Nanobody mutations at a helical site on a DUF5082 protein

The target is a bacterial DUF5082 domain-containing protein, and the site is a largely helical surface formed by segments near the two ends of its chain. The binder is a 118-residue nanobody, numbered sequentially rather than by an antibody scheme. All structures and effects described here are computed predictions, untested by experiment.

Target sequence: MGRAALQAQLHKLSKDFSTVTANILELESVKSTLSGVSTEITYELTDYDTVKTSYNLAGTSYEQETSNEEKLLKDASTKYEEHKTNTLSKLTIKIDELKSEAAGLRFGMNALSYEIANTEED

Starting nanobody: ELQLVESGGGLVQAGGSLTVSCAASGFTISDDIIGWSRQAPGKERELVAYISPYGRIRYEDTVKGRFTISRDNAKNTLYLQMNSLKPEDTAMYYCARATLGDSISFYWGQGTQVTVSG

Structure prediction before any mutation:
Amino acid sequence: MGRAALQAQLHKLSKDFSTVTANILELESVKSTLSGVSTEITYELTDYDTVKTSYNLAGTSYEQETSNEEKLLKDASTKYEEHKTNTLSKLTIKIDELKSEAAGLRFGMNALSYEIANTEED
Amino acid sequence: ELQLVESGGGLVQAGGSLTVSCAASGFTISDDIIGWSRQAPGKERELVAYISPYGRIRYEDTVKGRFTISRDNAKNTLYLQMNSLKPEDTAMYYCARATLGDSISFYWGQGTQVTVSG
Repeated sequence: MGRAALQAQLHKLSKDFSTVTANILELESVKSTLSGVSTEITYELTDYDTVKTSYNLAGTSYEQETSNEEKLLKDASTKYEEHKTNTLSKLTIKIDELKSEAAGLRFGMNALSYEIANTEED
Repeated sequence: ELQLVESGGGLVQAGGSLTVSCAASGFTISDDIIGWSRQAPGKERELVAYISPYGRIRYEDTVKGRFTISRDNAKNTLYLQMNSLKPEDTAMYYCARATLGDSISFYWGQGTQVTVSG
């Protein structure tokens, strides 16, 4: 294979390496942003103990309704946390795959650069 | 069906020697650029050595004179003989293949761990 053909292959590898590296940076940014997203769903019932005590609402539908509402919010927050965790795991796997691809491209670019230096001009 | 399987890694004392092997299947190792890369904890993967289809051999500067790359075409196997090992040689060692031609493809194995103590 002549020097000109090796140089063309090196340019193609360099372009592919730039694309893969840019994709890694983009996915790492998305992963960082997602890591900071809160999945907590909160509802402030600041007067719950006061209302319960002041109005003698012992074991009533008010207390039961408040407990049911808290369970629904906790269940939803748990599902959001599961989704967030699964998405972060998938991003990590894809980033690792791209880093492995970048390593292969770097291996080939280093080898081709050396072969070009040791090949006569066409 | 293409596979590169590294073996021969292990724990060795500083100043010692170790040989790692890469068994290739699904292609002929003398037709491609084939070699070794390594990745130490927290570092990027780096080229260690390669053999070109034309027999040209290159070593990374820090291993030159200590490491010897070779291939056995009858066994379709690549070797890396590592002598005078140093703690900084501790890494996962990967067998790597780069095809040349109209389509450029890269393949590498799962790696074999080399740990140099002392």

In the starting design, which is the first lead, CDR2 lies against target Ala111, Tyr114 and Glu115, while CDR3 spans the surface from target Leu13 to Leu112. Residues from all three CDRs and the framework gather around target Phe107.

I34V/R56Y is predicted to bind worse than the starting design. Binder Ile34 in CDR1 only grazes target Phe107, but Arg56 in CDR2 forms a salt bridge with target Glu115, hydrogen-bonds to the Asn118 backbone and rests against Tyr114. Tyrosine cannot supply the positive charge, a plausible cause, although the mutant has no reliably modelled binding mode.

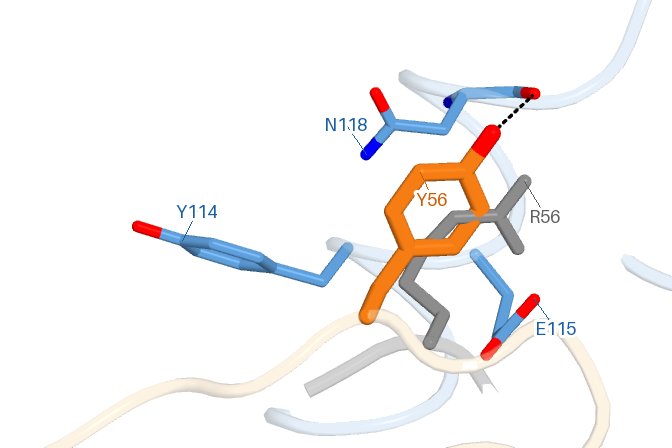
R56Y near target Tyr114, Glu115 and Asn118, with the old side chain gray, the new one orange and target residues blue. These views use one predicted model apiece and draw its polar contacts as dashes; the text counts only contacts that most of the models share.

R56Y/L100I is also a poorer predicted binder. It removes the same arginine and reshapes CDR3 Leu100, which touches target Leu112. Its placement is uncertain, but the repeated result casts suspicion on the shared R56Y mutation.

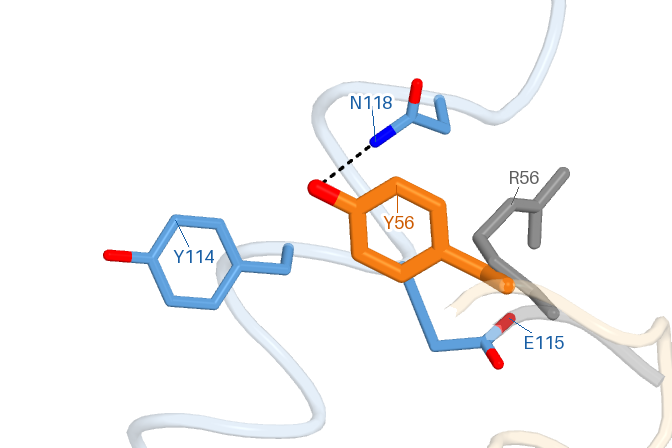
R56Y beside target Tyr114, Glu115 and Asn118.

With S52R/F106Y, predicted binding is weaker. Binder Ser52 sits at the margin of target Glu115, and CDR3 Phe106 covers target Leu13, Gly104, Leu105 and Gly108. Arginine may crowd CDR2, or the added hydroxyl may suit that nonpolar patch poorly; no dependable structure distinguishes these explanations.

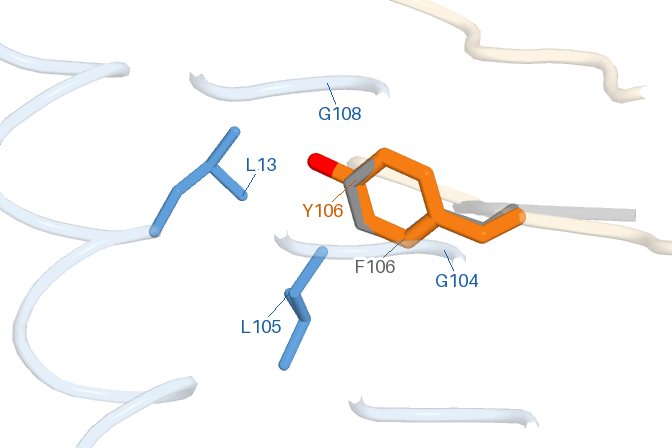
F106Y with target Leu13, Gly104, Leu105 and Gly108.

I33L/R58Y leaves predicted binding about the same. In CDR1, leucine touches target Phe107 and Ala111 just as isoleucine does. In CDR2, tyrosine keeps the arginine's contact with target Tyr114 but drops its hydrogen bond to the Asn110 backbone, suggesting that this bond is dispensable. Neither mutation is kept.

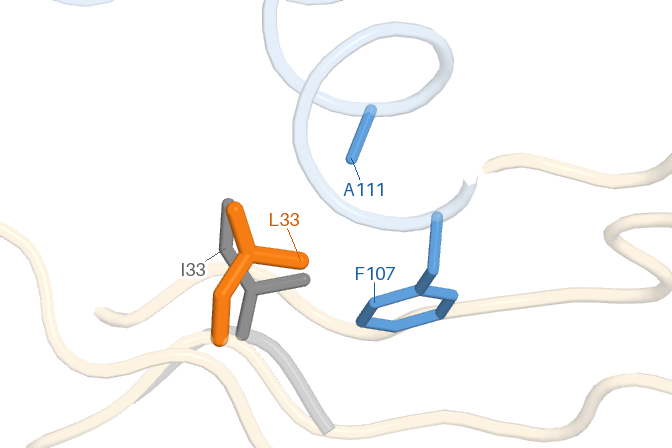
I33L next to target Phe107 and Ala111.

S103R/I104V is computed to be roughly neutral. Neither serine nor arginine at binder position 103 engages the target steadily, and the smaller Val104 preserves the contact with target Leu13. Elsewhere, binder Ser52 replaces Tyr50 as a hydrogen-bond partner of target Glu115. The starting design remains the current lead.

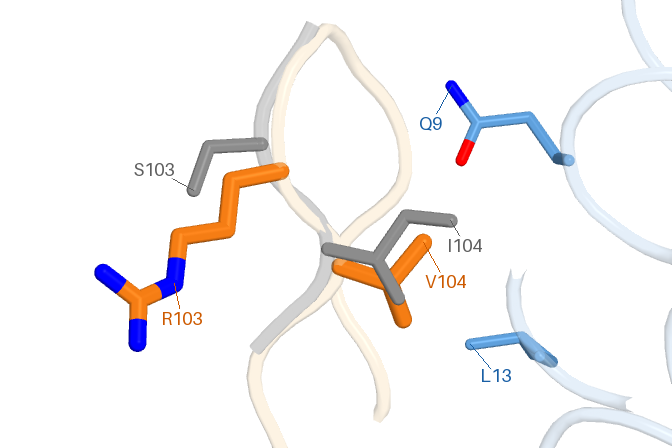
I104V and S103R near target Gln9 and Leu13.

S52Y/A98M/I104A/F106Q is predicted to bind worse. It enlarges binder Ser52 and Ala98, near target Glu115 and Phe107 respectively, while shortening Ile104 and making position 106 polar where both meet target Leu13. Lost hydrophobic coverage is a reasonable explanation, but with four mutations and an unresolved binding mode, none can be singled out.

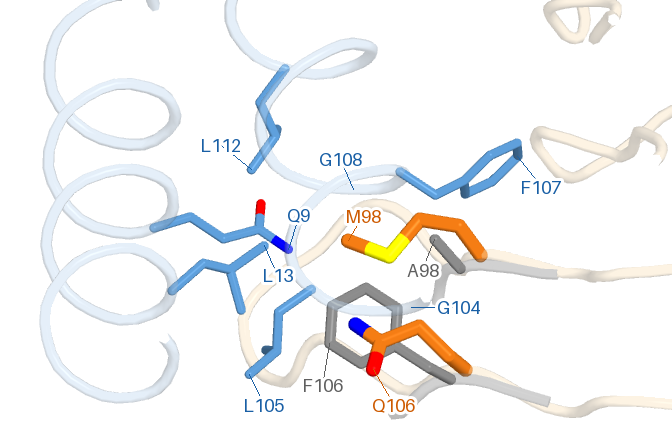
F106Q and A98M among target residues including Leu13, Leu105, Phe107 and Leu112.

A98V/I104P is a better predicted binder and becomes the current lead. In CDR3, Val98 retains the alanine's contact with target Phe107 and also reaches Gly108. Binder Pro104 touches target Gln9 and Lys12 in addition to Leu13. Nearby packing shifts, with binder Phe106 leaving target Leu13 and meeting Phe107, while binder Ile33 and Leu100 lose target Phe107 and Leu112 respectively. Better filling by valine or a stiffer loop from proline could account for the gain.

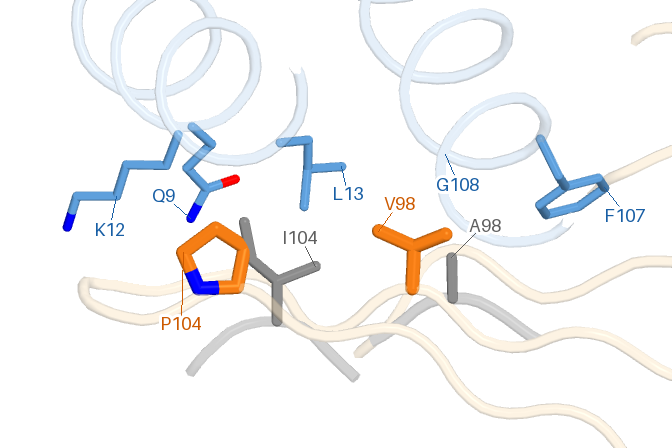
I104P and A98V with target Gln9, Lys12, Leu13, Phe107 and Gly108.

Y50F/R56L is computed to be unfavorable relative to this lead. Without its hydroxyl, binder residue 50 still touches target Ala111 and Tyr114 but no longer hydrogen-bonds to Glu115 or the Ala111 backbone. Binder Leu56 stays against target Glu115 and Asn118 but loses the salt bridge, the Asn118 hydrogen bond and the Tyr114 contact. A new hydrogen bond from binder Ser52 to the glutamate apparently cannot compensate, which suggests that nonpolar contact is insufficient here.

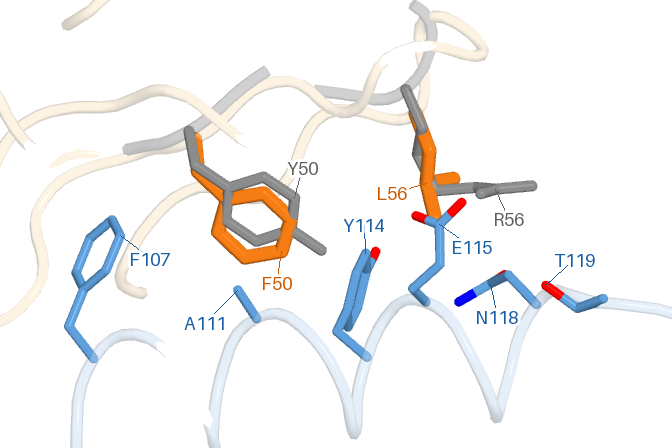
Y50F and R56L facing target residues including Ala111, Tyr114, Glu115 and Asn118.

For D32Y/Y54L/R58K/P104F, predicted binding is stronger, and all four mutations are carried forward. Binder Phe104 gives up the proline's contacts with target Gln9 and Lys12 and spreads across Leu13, Gly104, Leu105 and Gly108. Glycines leave a helix surface open to a flat ring, so this is the likeliest source of the gain, although it is not isolated. Binder Leu100 also regains target Leu112.

The other mutations add no direct contact. Binder position 32 has no stable partner before or after, Leu54 loses the tyrosine's hold on target Met1, and binder Lys58 keeps target Tyr114 without bonding to Asn110.

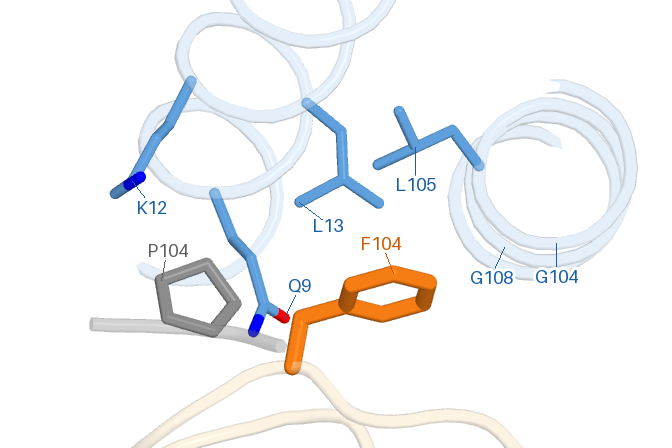
P104F with target Gln9, Lys12, Leu13, Gly104, Leu105 and Gly108.

Y50K/L100H is a far poorer predicted binder than the current lead. Lysine removes the ring lying against target Phe107, Ala111 and Tyr114, together with its hydrogen-bonding hydroxyl, and histidine brings polarity to the contact with target Leu112. The mutant cannot be placed reliably, but both changes plausibly erode hydrophobic packing.

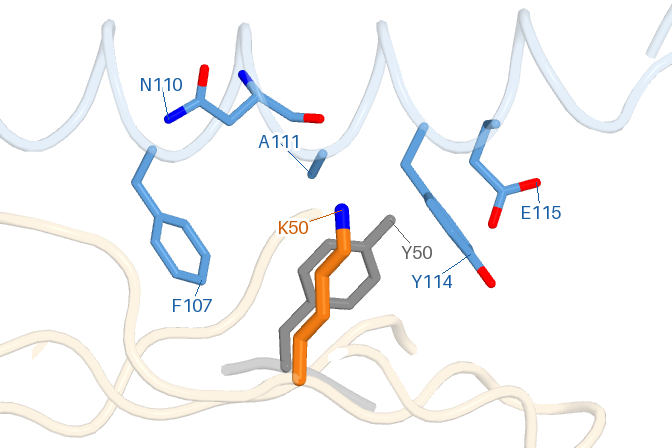
Y50K near target Phe107, Asn110, Ala111, Tyr114 and Glu115.

A96L/S103P is predicted to bind better and takes over as the current lead. At the base of CDR3, Leu96 meets target Phe107 as alanine does, but offers more nonpolar surface. Binder Pro103, like serine, only brushes target Gln9 and may instead help set the loop's shape. Consistent with a resettled loop, binder Leu100 gains contact with target Gly108 and a backbone hydrogen bond to Gln9, while binder Phe106 loses target Ser100. Either mutation could be responsible.

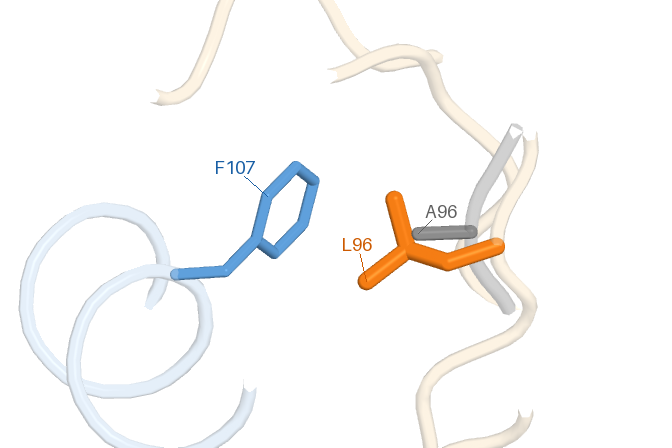
A96L against target Phe107.

Y50V/F106H makes predicted binding much weaker. Valine cannot reproduce the tyrosine's hydrogen bonds to target Ala111 and Glu115, and histidine is more polar than the phenylalanine now resting on target Glu101 and Gly104. No trustworthy complex emerges, so the role of each change is uncertain.

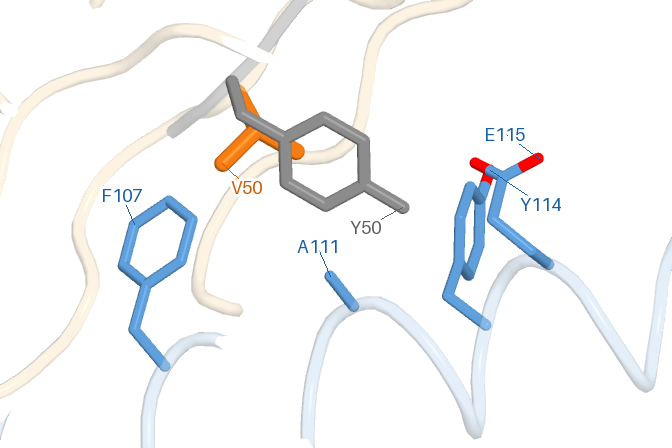
Y50V, overlaid on the earlier design's pose, with target Phe107, Ala111, Tyr114 and Glu115.

R56K/L100G is computed to be strongly unfavorable. Lysine keeps the charge but lacks the reach and flat guanidinium group with which arginine can engage target Tyr114, Glu115 and Asn118. Glycine removes the side chain covering target Gly108, Ala111 and Leu112 and may loosen CDR3. The binding mode is unresolved, and whether lysine alone would be tolerated remains open.

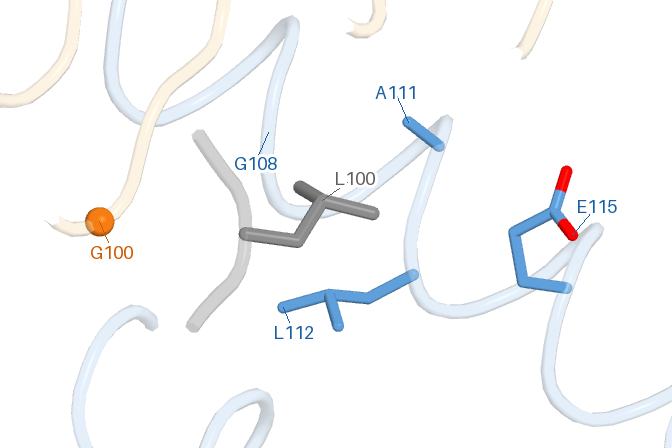
L100G, superimposed on the earlier design's pose, with target Gly108, Ala111, Leu112 and Glu115.

Y50M/F104N is predicted to bind far worse. Methionine is hydrophobic but has neither ring nor hydroxyl, and asparagine substitutes a small amide for the ring covering target Leu13, Leu105 and the neighboring glycines. Both losses could matter, although the new contacts cannot be assigned with confidence.

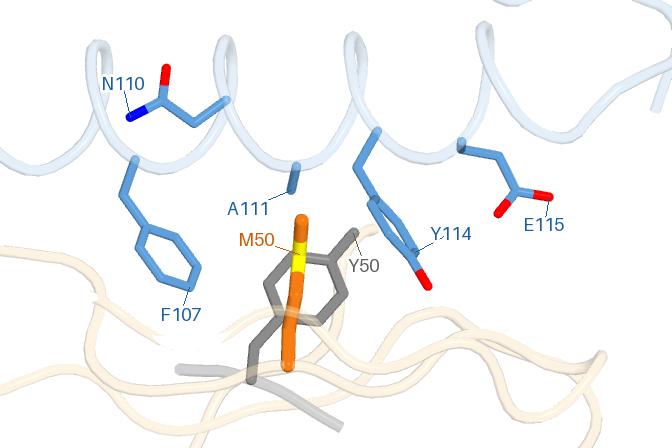
Y50M beside target Phe107, Asn110, Ala111, Tyr114 and Glu115.

With R56Y/D102E, predicted binding is much weaker. Binder Tyr56 retains only target Tyr114, losing Asn118 and the Glu115 salt bridge, and binder Tyr50 loses its hydrogen bonds as well. In CDR3, Asp102 forms a salt bridge with target Lys12, whereas the longer glutamate scarcely meets it. The result suggests that charge pairing here depends on geometry as well as sign.

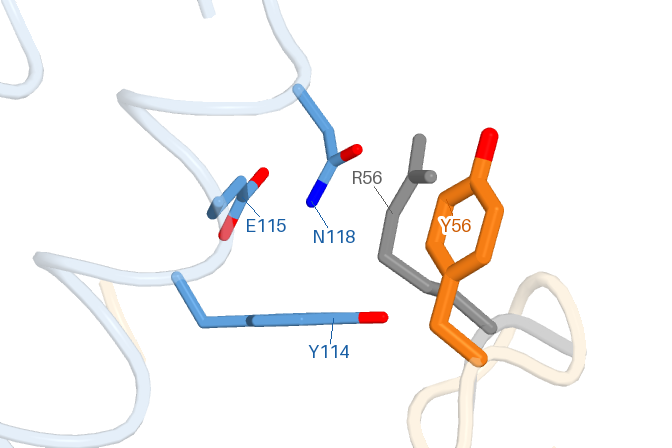
R56Y alongside target Tyr114, Glu115 and Asn118.

K58R/F104I is a much poorer predicted binder. Both mutations restore starting residues. Binder Arg58 recovers its hydrogen bond to the target Asn110 backbone, but binder Ile104 reaches only target Leu13, giving up Gly104, Leu105 and Gly108. Binder Leu100 also loses target Gly108 and Ala111. Since position 58 gains an interaction, the missing ring is the more probable cause.

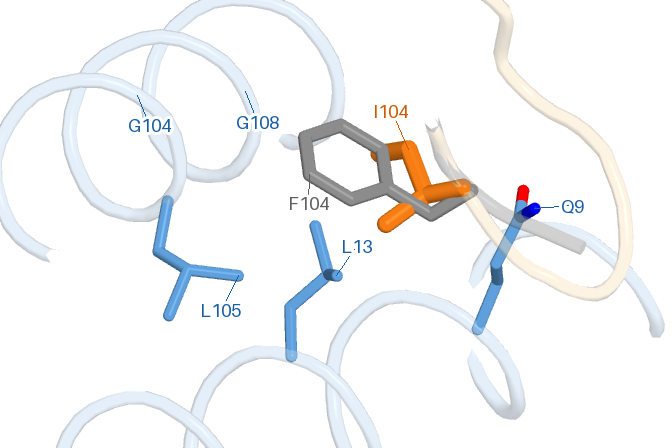
F104I with target Gln9, Leu13, Gly104, Leu105 and Gly108.

The best design overall carries D32Y/Y54L/R58K/A96L/A98V/S103P/I104F. It is predicted to bind far better than the starting nanobody, and its interface is modelled with confidence.

Final nanobody: ELQLVESGGGLVQAGGSLTVSCAASGFTISDYIIGWSRQAPGKERELVAYISPLGRIKYEDTVKGRFTISRDNAKNTLYLQMNSLKPEDTAMYYCLRVTLGDPFSFYWGQGTQVTVSG

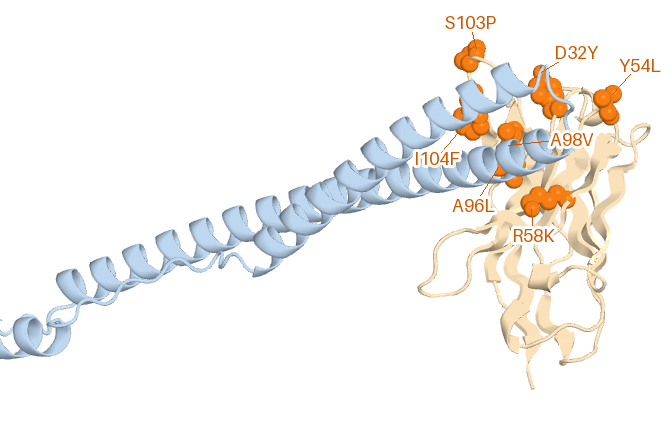
The final complex, with the target pale blue, the binder pale orange and side chains that differ from the start as orange spheres.

The predictions favor a binder with a hydrophobic center and well-placed polar groups on either side. In CDR3, that means phenylalanine at 104 over the target's leucine and glycine patch, leucine at 96 and valine at 98 against target Phe107, and leucine at 100 beside target Leu112. At one edge, binder Tyr50 and Arg56 provide a hydroxyl and a positive charge for target Glu115; at the other, binder Asp102 pairs with target Lys12. Framework Glu44, Arg45, Leu47 and Trp108 also meet the target but are never varied, while binder position 58 appears tolerant.

The predictions argue against replacing binder Tyr50, Arg56, Leu100 or Phe106, or exchanging Phe104 for a smaller or polar residue. Every design that does so is a poorer predicted binder, although each carries more than one mutation, so these preferences for individual positions remain inferences.